# Designing an antibody Fv against a periplasmic protein

Target, a periplasmic protein or one domain of it: MAAARVAFEANVDGREVWCSVSLDALNDHFGNNGTSSHDLLSAFEGGRVQIEEAARRALERNHGQSVELETNDFKTSRSM

Starting Fv: VH: EVKLVESGGGLVQPGGSRKLSCAASGFTFSDYHMAWVRQAPGKGPEWVAFINSNGNKKYYADTVTGRFTISRENAKNTLYLEMSSLRSEDTAMYYCARLPPGGSPPPVMLYWGQGTSVTVSS VL: DVVMTQTPLSLPVSLGDQASISCRSSQSLHLSGQPTYLHWYLQKPGQSPKLLIYKVSNRFSGVPDRFSGSGSGTDFTLKISRVEAEDLGVYFCSQTLVLPWTFGGGTKLEIK

Predicted complex (target, then binder):
């Protein structure tokens, strides 16, 4: 399961682009402790807002092409 | 016309190595994510590996991780699959496949080549 | 891994019959606010697979409207309203929601 990822769609300027987020990122940031595909999808749902925000930022840097989100693509939730 | 032509298959002994190639034409190769998919006789297809358009992201099925390497040469319009430590369960037709353009959803193997056969037999 | 299970394994038909092929996933493919990445392919004898239906119900370019897809969650169906000779072959469902991407074992559509 180390290579496990969840695919999802983001919209950039009216164009749909698919993205993905890794198991490691879901474990590190959204409390996924299981290894089943069911647990993976549940962690995605719980972290959806942050995942979608990270995807939008990464897509802007990647000119609207698909992005593969990793642990380091997520901000710490500390207030500035 | 989109055209994908695999080559490099054949008979190989267990523990052996083989490098497959996929020659692409009819589209701007560097704009597309690519994959390898294999199909054992009488079975459903099995996704093997993925590589993004510039080659900096690669993912593998657990069944091949550590033994297979996907790569691409965008200047030559060619996708590769290097296979090592081959086993009888790797016997299959190997297809290269192109995903939809520019990261367009869904991530689906949209165009498939004709395949090249790899047989691992003692 | 998400396991895709197809039934039946073989589907004998007469030309002009309706055909129905089932695909079940080992877990739901539903994500709130997202399309369902469930797809169908046809592999005719001696050919590589060709995409028929993507995202459950969308026909790929050039696919006749006698093909329709439906379903949600874990249960999906491909229907062919009037089977023609060119429709014979092996049908596969596939999911691309979760890596590793997986396919069903196939349903062979063949003449009685």
């Amino acid at each position: 399961m180390a290579a496990a990822r969840v695919a999802f769609e983001a919209n950039v300027d009216g164009r749909e682009v698919w993205c993905s987020v890794s198991l490691d990122a879901l474990n590190d940031h959204f409390g996924n402790n299981g290894t089943s595909s069911h647990d993976l999808l549940s962690a995605f749902e719980g972290g959806r807002v942050q995942i979608e925000e990270a995807a939008r930022r990464a897509l802007e840097r990647n000119h609207g092409q698909s992005v593969e989100l990793e642990t380091n693509d997520f901000k710490t939730s500390r207030s500035m | 016309e989109v055209k994908l032509v695999e080559s490099g298959g054949g008979l190989v002994q267990p523990g052996g190595s083989r490098k497959l190639s996929c020659a692409a034409s009819g589209f701007t190769f560097s704009d597309y994510h690519m994959a390898w998919v294999r199909q054992a006789p009488g079975k459903g297809p099995e996704w093997v590996a993925f590589i993004n358009s510039n080659g900096n992201k690669k993912y593998y099925a657990d069944t091949v991780t550590g033994r297979f390497t996907i790569s691409r040469e965008n200047a030559k319009n060619t996708l590769y699959l290097e296979m090592s430590s081959l086993r009888s369960e790797d016997t299959a037709m190997y297809y290269c496949a192109r995903l939809p353009p520019g990261g367009s959803p869904p991530p689906v193997m949209l165009y498939w080549g004709q395949g090249t056969s790899v047989t691992v037999s003692s | 891994d998400v396991v895709m299970t197809q039934t039946p394994l073989s589907l004998p038909v007469s030309l002009g019959d309706q055909a129905s092929i089932s695909c079940r996933s080992s877990q739901s493919l539903h994500l709130s606010g997202q399309p369902t990445y469930l797809h169908w392919y046809l592999q005719k004898p001696g050919q590589s697979p060709k995409l028929l239906i993507y995202k459950v119900s969308n026909r790929f370019s050039g696919v006749p409207d006698r093909f329709s897809g439906s379903g949600s969650g874990t249960d999906f169906t491909l229907k062919i309203s009037r089977v023609e000779a060119e429709d014979l072959g092996v049908y596969f469902c596939s999911q691309t929601l979760v890596l590793p991407w997986t396919f069903g074992g196939g349903t062979k559509l063949e003449i009685k």

Numbering runs sequentially along each chain. Antibody residues carry a VH or VL label, and unlabelled residues belong to the target. All structures and outcomes here come from evaluating computer-built interfaces, not from measurement.

The site spans strands carrying R5 to E9 and R15 to S20, a helical face from S37 to R48, and a loop stretch from G64 to E70. In the starting model, VH H33, F50 and P107 gather around W18, and VH K57 pairs with E70. VL L31 lies against the helical face, VL Y37 and K55 engage E9, and VL L97 and L99 make backbone hydrogen bonds with A7 and R5.

## Round 1: VH P107G and VL S32T

The calculation disfavors VH P107G with VL S32T. In CDR-H3, the proline rests on W18, whereas glycine holds no stable contact, and the backbone bond from VH G103 to W18 disappears. In CDR-L1, threonine adds a hydrogen bond to E45 but trades the one to R48 for packing. A looser CDR-H3 is a plausible cause, though the swaps are not separated.

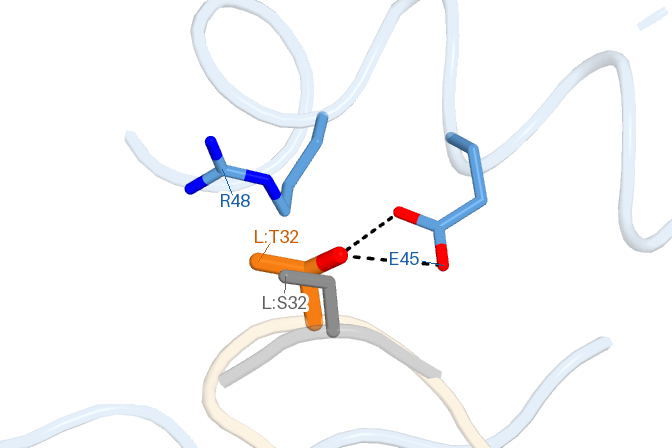
VL S32T beside E45 and R48, with the old side chain gray, the new one orange and target residues blue. Each close-up shows one of several predicted models, with close polar atoms joined by dashes; the description keeps to bonds found in a majority of the models.

## Round 2: VH Y59F and VL L99F

Together, VH Y59F and VL L99F outperform the starting design in silico, and the variant becomes the parent sequence. VH F59, in CDR-H2, packs against R5 and E68 as tyrosine did. VL F99, in CDR-L3, keeps leucine's packing and backbone bond with R5. An aromatic face can suit arginine's flat guanidinium group, but the unchanged contacts do not explain the gain.

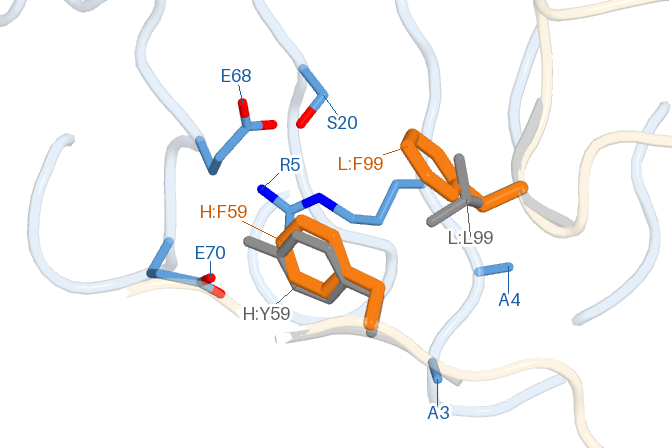
VL L99F and VH Y59F near R5, E68 and E70.

## Round 3: VL K55Y, L97Y and F99Q

Combining VL K55Y, L97Y and F99Q is expected to hurt. In CDR-L2, the salt bridge to E9 gives way to a neutral hydrogen bond and packing. VL Y97 lies against V6 rather than L41, while VL Q99 still contacts R5. Both CDR-L3 backbone bonds survive, so the cost may lie in the lost charge pair or altered side-chain fit.

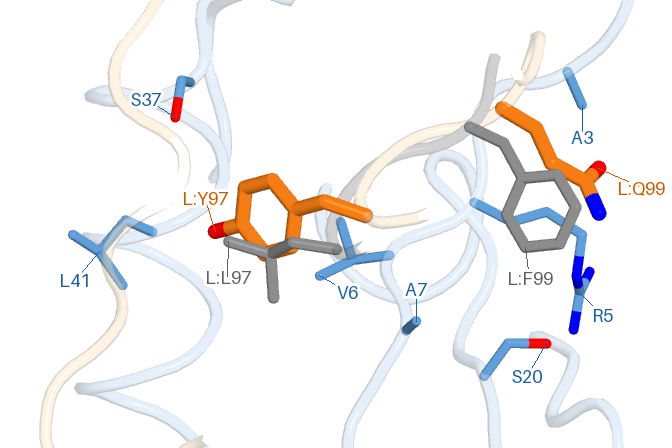
VL L97Y and F99Q with R5, V6, A7 and L41.

## Round 4: VH F59I

VH F59I leaves the prediction about level, and the parent sequence stays. Isoleucine keeps the packing on R5 but not on E68, whose backbone now bonds to VH K57. A ring therefore seems dispensable here.

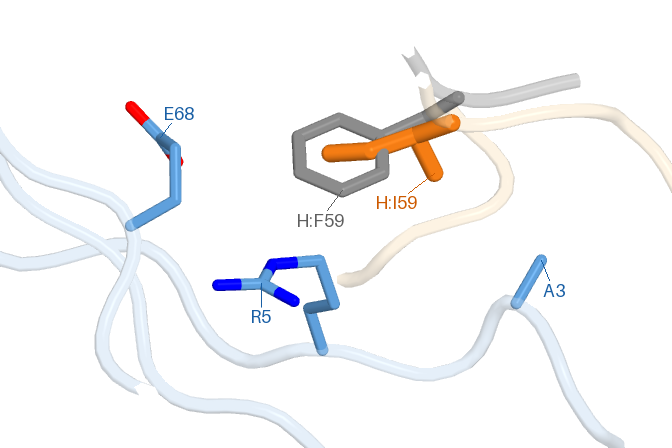
VH F59I near A3, R5 and E68.

## Round 5: VH P107F, VL S28P and VL F99I

With VH P107F, VL S28P and VL F99I, the design underperforms badly in silico. No reliable pose emerges, so new contacts cannot be read. In the parent sequence, VH P107 meets W18, VL S28 grazes L41 and VL F99 lies along R5. Added bulk in CDR-H3 or a constrained CDR-L1 backbone could each disturb the fit.

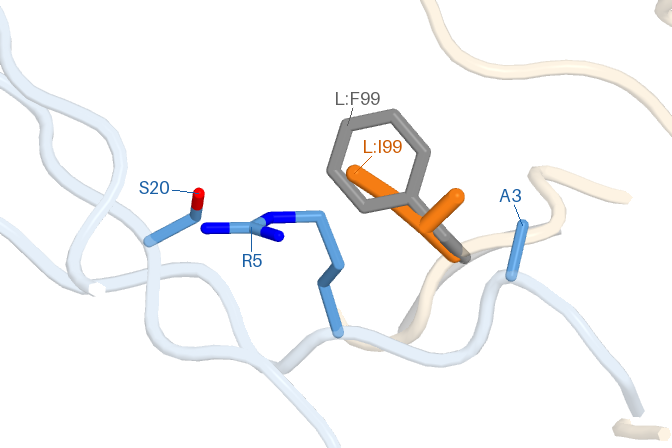
VL F99I with A3, R5 and S20.

## Round 6: VH F50E and F59L

The pair VH F50E and F59L is disfavored by the calculation. Glutamate removes a CDR-H2 ring from W18 and puts negative charge near E68, and VH H33 also loses its packing on W18. VL F99 newly reaches A3, but VH L59 makes no lasting contact with R5 or E68. Since isoleucine was tolerated at VH 59, the glutamate is the likelier cause.

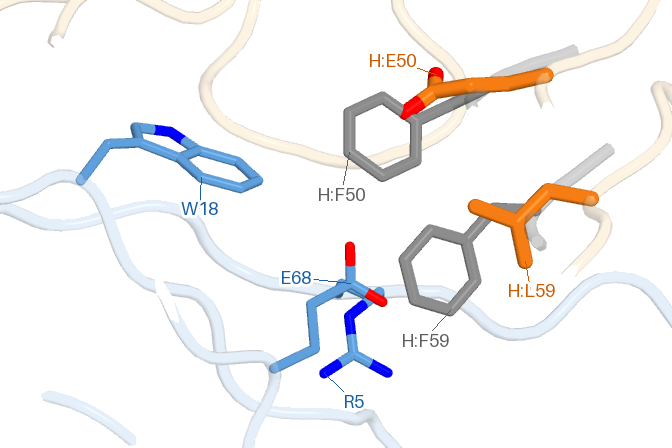
VH F50E and F59L with R5, W18 and E68.

## Round 7: VH G103L and VL L31F

VH G103L plus VL L31F is expected to hurt greatly. The CDR-H3 leucine keeps the backbone bond to W18 and adds packing against V17, L59 and G64 to S66. The CDR-L1 phenylalanine keeps L41 and F44, exchanging E45 for V6. These contacts offer no clear explanation, although a side chain at a former glycine can strain a loop.

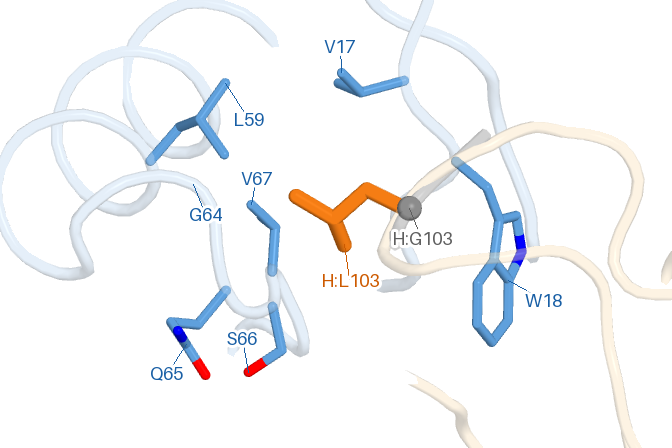
VH G103L among V17, W18, L59 and G64 to V67.

## Round 8: VL L31E, G33N and Y37D

The calculation strongly disfavors the CDR-L1 swaps VL L31E, G33N and Y37D. The complex cannot be modelled with confidence. Previously, VL L31 lay against L41, F44 and E45, VL G33 brushed R48, and VL Y37 bonded to E9. Carboxylates at VL 31 and 37 would probably face target glutamates while giving up nonpolar packing.

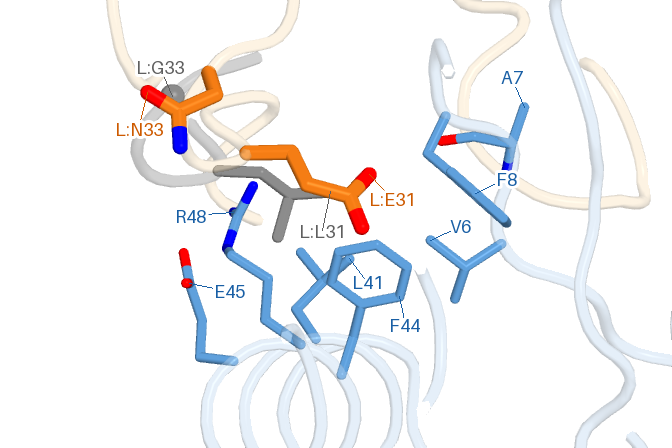
VL L31E and G33N, overlaid on the earlier pose, near L41, F44, E45 and R48.

## Round 9: VH K57Q

On its own, VH K57Q underperforms the parent sequence in silico. Glutamine still packs against E68 and bonds to its backbone, but the CDR-H2 salt bridge to E70 is gone. A new bond from VH S53 to Q65 does not compensate, suggesting that this acidic patch prefers a positive partner.

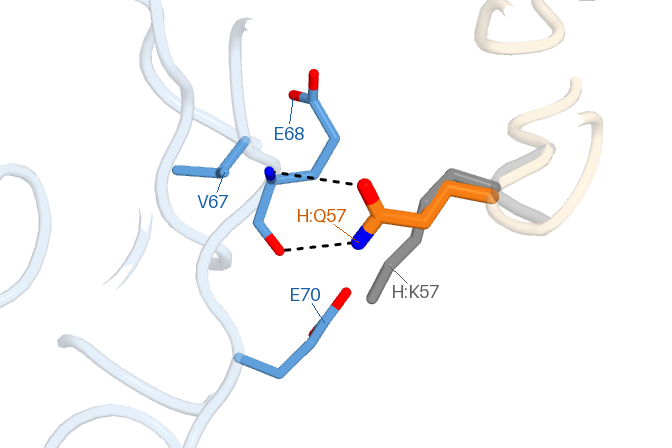
VH K57Q beside V67, E68 and E70.

## Round 10: VH G103E, VL Y37I and VL T96D

Introducing VH G103E, VL Y37I and VL T96D is expected to hurt. VH E103 gains a salt bridge to R15 but loses the backbone bond to W18, and VH P105 leaves E9, E16 and V17. VL I37 abandons A7 and E9 for W18, while VL D96 only skims A7, like the threonine before it. The new charge pair apparently cannot offset the lost strand contacts.

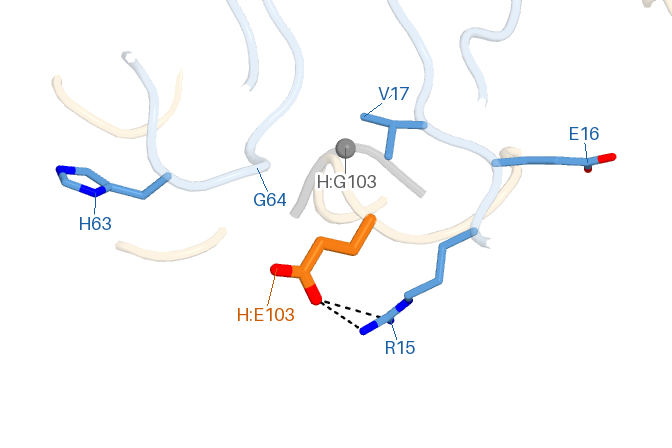
VH G103E near R15, E16 and V17, with the old binder overlaid on the new pose.

## Round 11: VH K57I and P107D

VH K57I with P107D is heavily disfavored by the calculation. The model finds no dependable binding arrangement. Isoleucine cannot replace lysine's salt bridge to E70, and aspartate is a poor chemical substitute for proline against the W18 ring, so either could contribute.

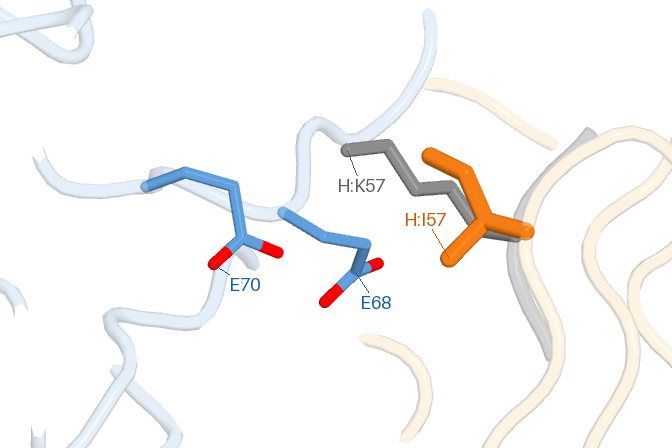
VH K57I, overlaid on the earlier pose, beside E68 and E70.

## Round 12: VH G103K and P107A

The variant carrying VH G103K and P107A underperforms in silico. Lysine gives up the backbone bond to W18 and brings positive charge close to R15. Alanine does not maintain proline's contact with W18, though VH P106 moves onto that ring. VH H33 loses its W18 packing and VH P105 leaves E16 and V17, which suggests a rearranged CDR-H3.

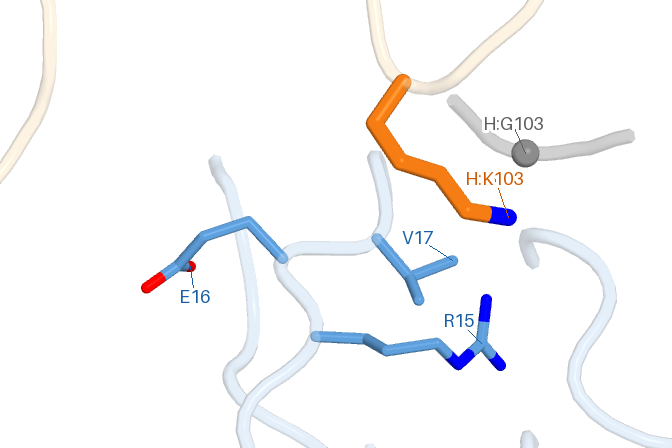
VH G103K near R15, E16 and V17, with the old binder overlaid on the new pose.

## Round 13: VL L31F, V98I and F99R

VL L31F, V98I and F99R are strongly favored by the calculation, and all carry forward into the new parent sequence. VL F31 now spans V6, F8, L41 and F44, a hydrophobic patch suited to a broad ring. VL I98 packs against S37 and L40, where valine met L41. VL R99 retains the backbone bond and packing with R5 and, despite their like charges, reaches E68 for a salt bridge. CDR-H3 also adjusts, with VH P100 replacing VH G103 as a backbone partner of W18.

No single swap can take the credit. Still, VL L31F was also present in round 7, which makes VH G103L the stronger suspect there.

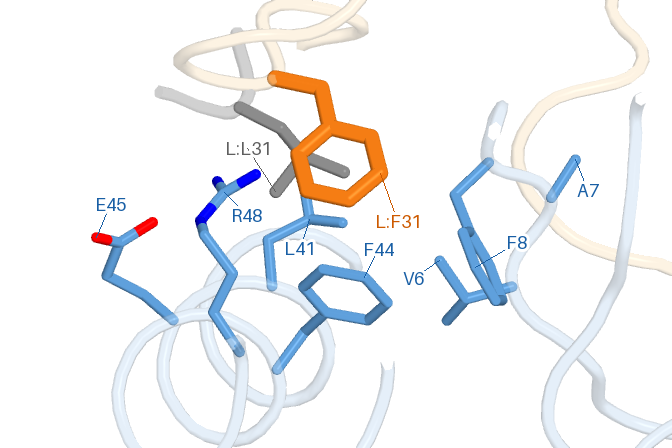
VL L31F among V6, F8, L41 and F44.

## Round 14: VH P101R

VH P101R is expected to help, and it joins the parent sequence. The proline packed against Q65 and made backbone bonds with S66, yet arginine has no persistent target contact. Elsewhere, VH G103 takes back the W18 bond from VH P100, VH P105 returns to E9, and VH K57 packs against E68 again. The benefit is probably indirect, perhaps because removing proline lets CDR-H3 settle differently.

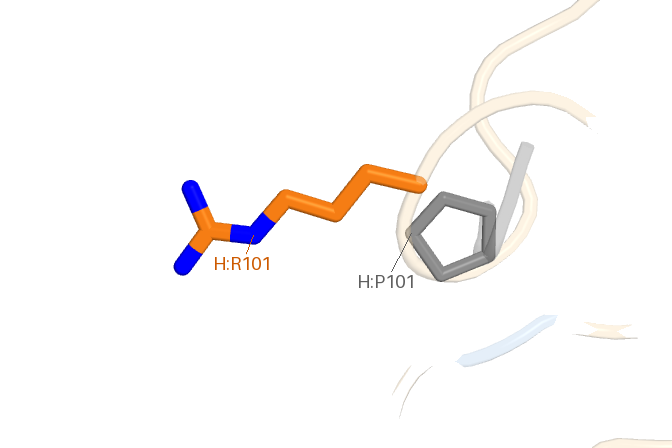
VH P101R, with the old binder overlaid on the new pose and no target residue close enough to draw.

## Round 15: VH G102I

VH G102I alone underperforms by a wide margin in silico. The CDR-H3 glycine lightly touches R15, V17 and G64 to S66. Isoleucine packs against Q65, while VH P105 loses V17. That modest shift hardly explains so large a drop, but the loop may need glycine's small size or backbone freedom.

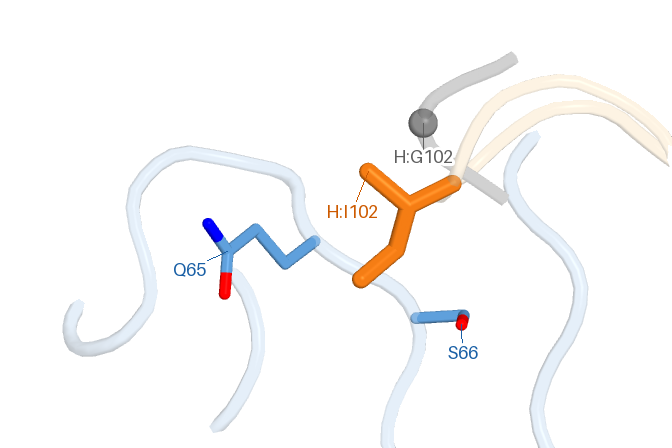
VH G102I beside Q65 and S66.

## Round 16: VH D31N

The calculation is essentially indifferent to VH D31N, which is not kept. Both residues only graze Q65 from CDR-H1, so charge at this peripheral position appears to matter little.

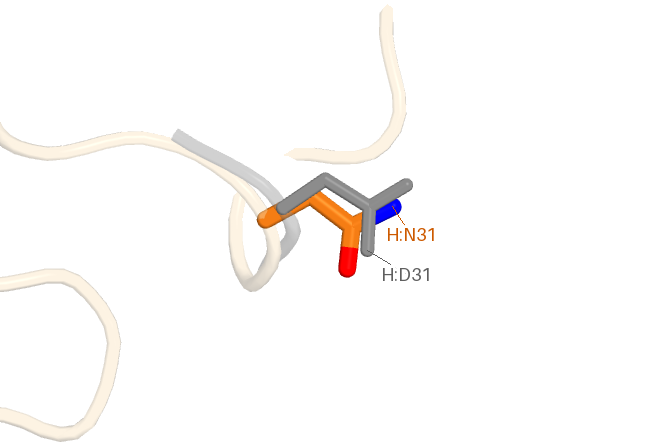
VH D31N, with no target residue close enough to draw.

## Round 17: VH G102R, VL F31P and VL Y37F

Taken together, VH G102R, VL F31P and VL Y37F are expected to hurt substantially. Arginine lies against the like-charged R15, and VH P105 loses E9, E16 and V17. VL P31 keeps L41 and F44 but no longer reaches V6 or F8. VL F37 packs along A7 to E9 but lacks the hydroxyl that bonded to E9. Each swap is a plausible liability.

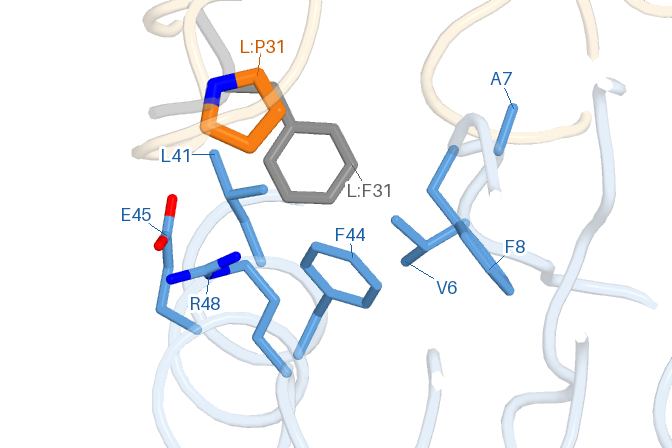
VL F31P among V6, F8, L41 and F44.

## The final design

The best design is the round 14 variant, which far outperforms the start in silico and has a confidently predicted interface. It carries VH Y59F and P101R, with VL L31F, V98I and L99R.

Final Fv: VH: EVKLVESGGGLVQPGGSRKLSCAASGFTFSDYHMAWVRQAPGKGPEWVAFINSNGNKKFYADTVTGRFTISRENAKNTLYLEMSSLRSEDTAMYYCARLPRGGSPPPVMLYWGQGTSVTVSS VL: DVVMTQTPLSLPVSLGDQASISCRSSQSLHFSGQPTYLHWYLQKPGQSPKLLIYKVSNRFSGVPDRFSGSGSGTDFTLKISRVEAEDLGVYFCSQTLIRPWTFGGGTKLEIK

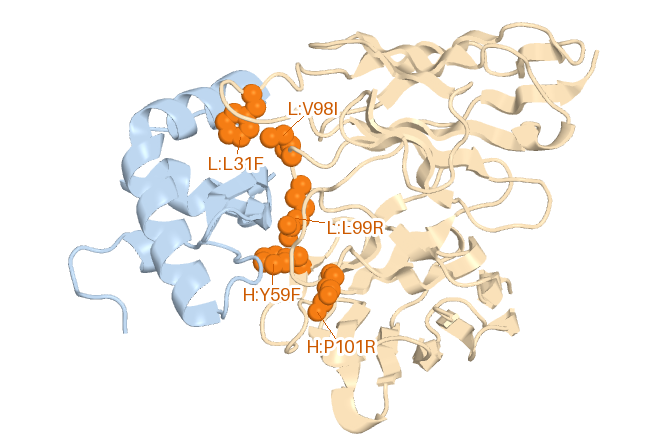
The final complex, with the target pale blue, the binder pale orange and side chains that differ from the start as orange spheres.

## What this target wants

The predictions favor nonpolar cover on two patches. W18 is met by the rings of VH H33, F50 and P107. The surface formed by V6, F8, L41 and F44 takes phenylalanine at VL 31, with VL I98 nearby on L40. Backbone bonds from VL 97 and 99 to A7 and R5, and from VH G103 to W18, tie the loops to the target's strands.

Around these, the predictions favor positive or hydrogen-bonding partners for the glutamates: VH K57 for E70, VL R99 for E68, and VL K55 and Y37 for E9. Of these, only VH K57 is tested alone.

CDR-H3 fares best with glycine at VH 102 and 103, proline at VH 107, and arginine rather than proline at VH 101, although the evidence at VH 103 and 107 comes only from combined swaps. VH 59 accepts phenylalanine or isoleucine, and VH 31 aspartate or asparagine. The calculations argue against bulk at the CDR-H3 glycines, acidic side chains near E9, E45 or E68, and basic ones beside R15.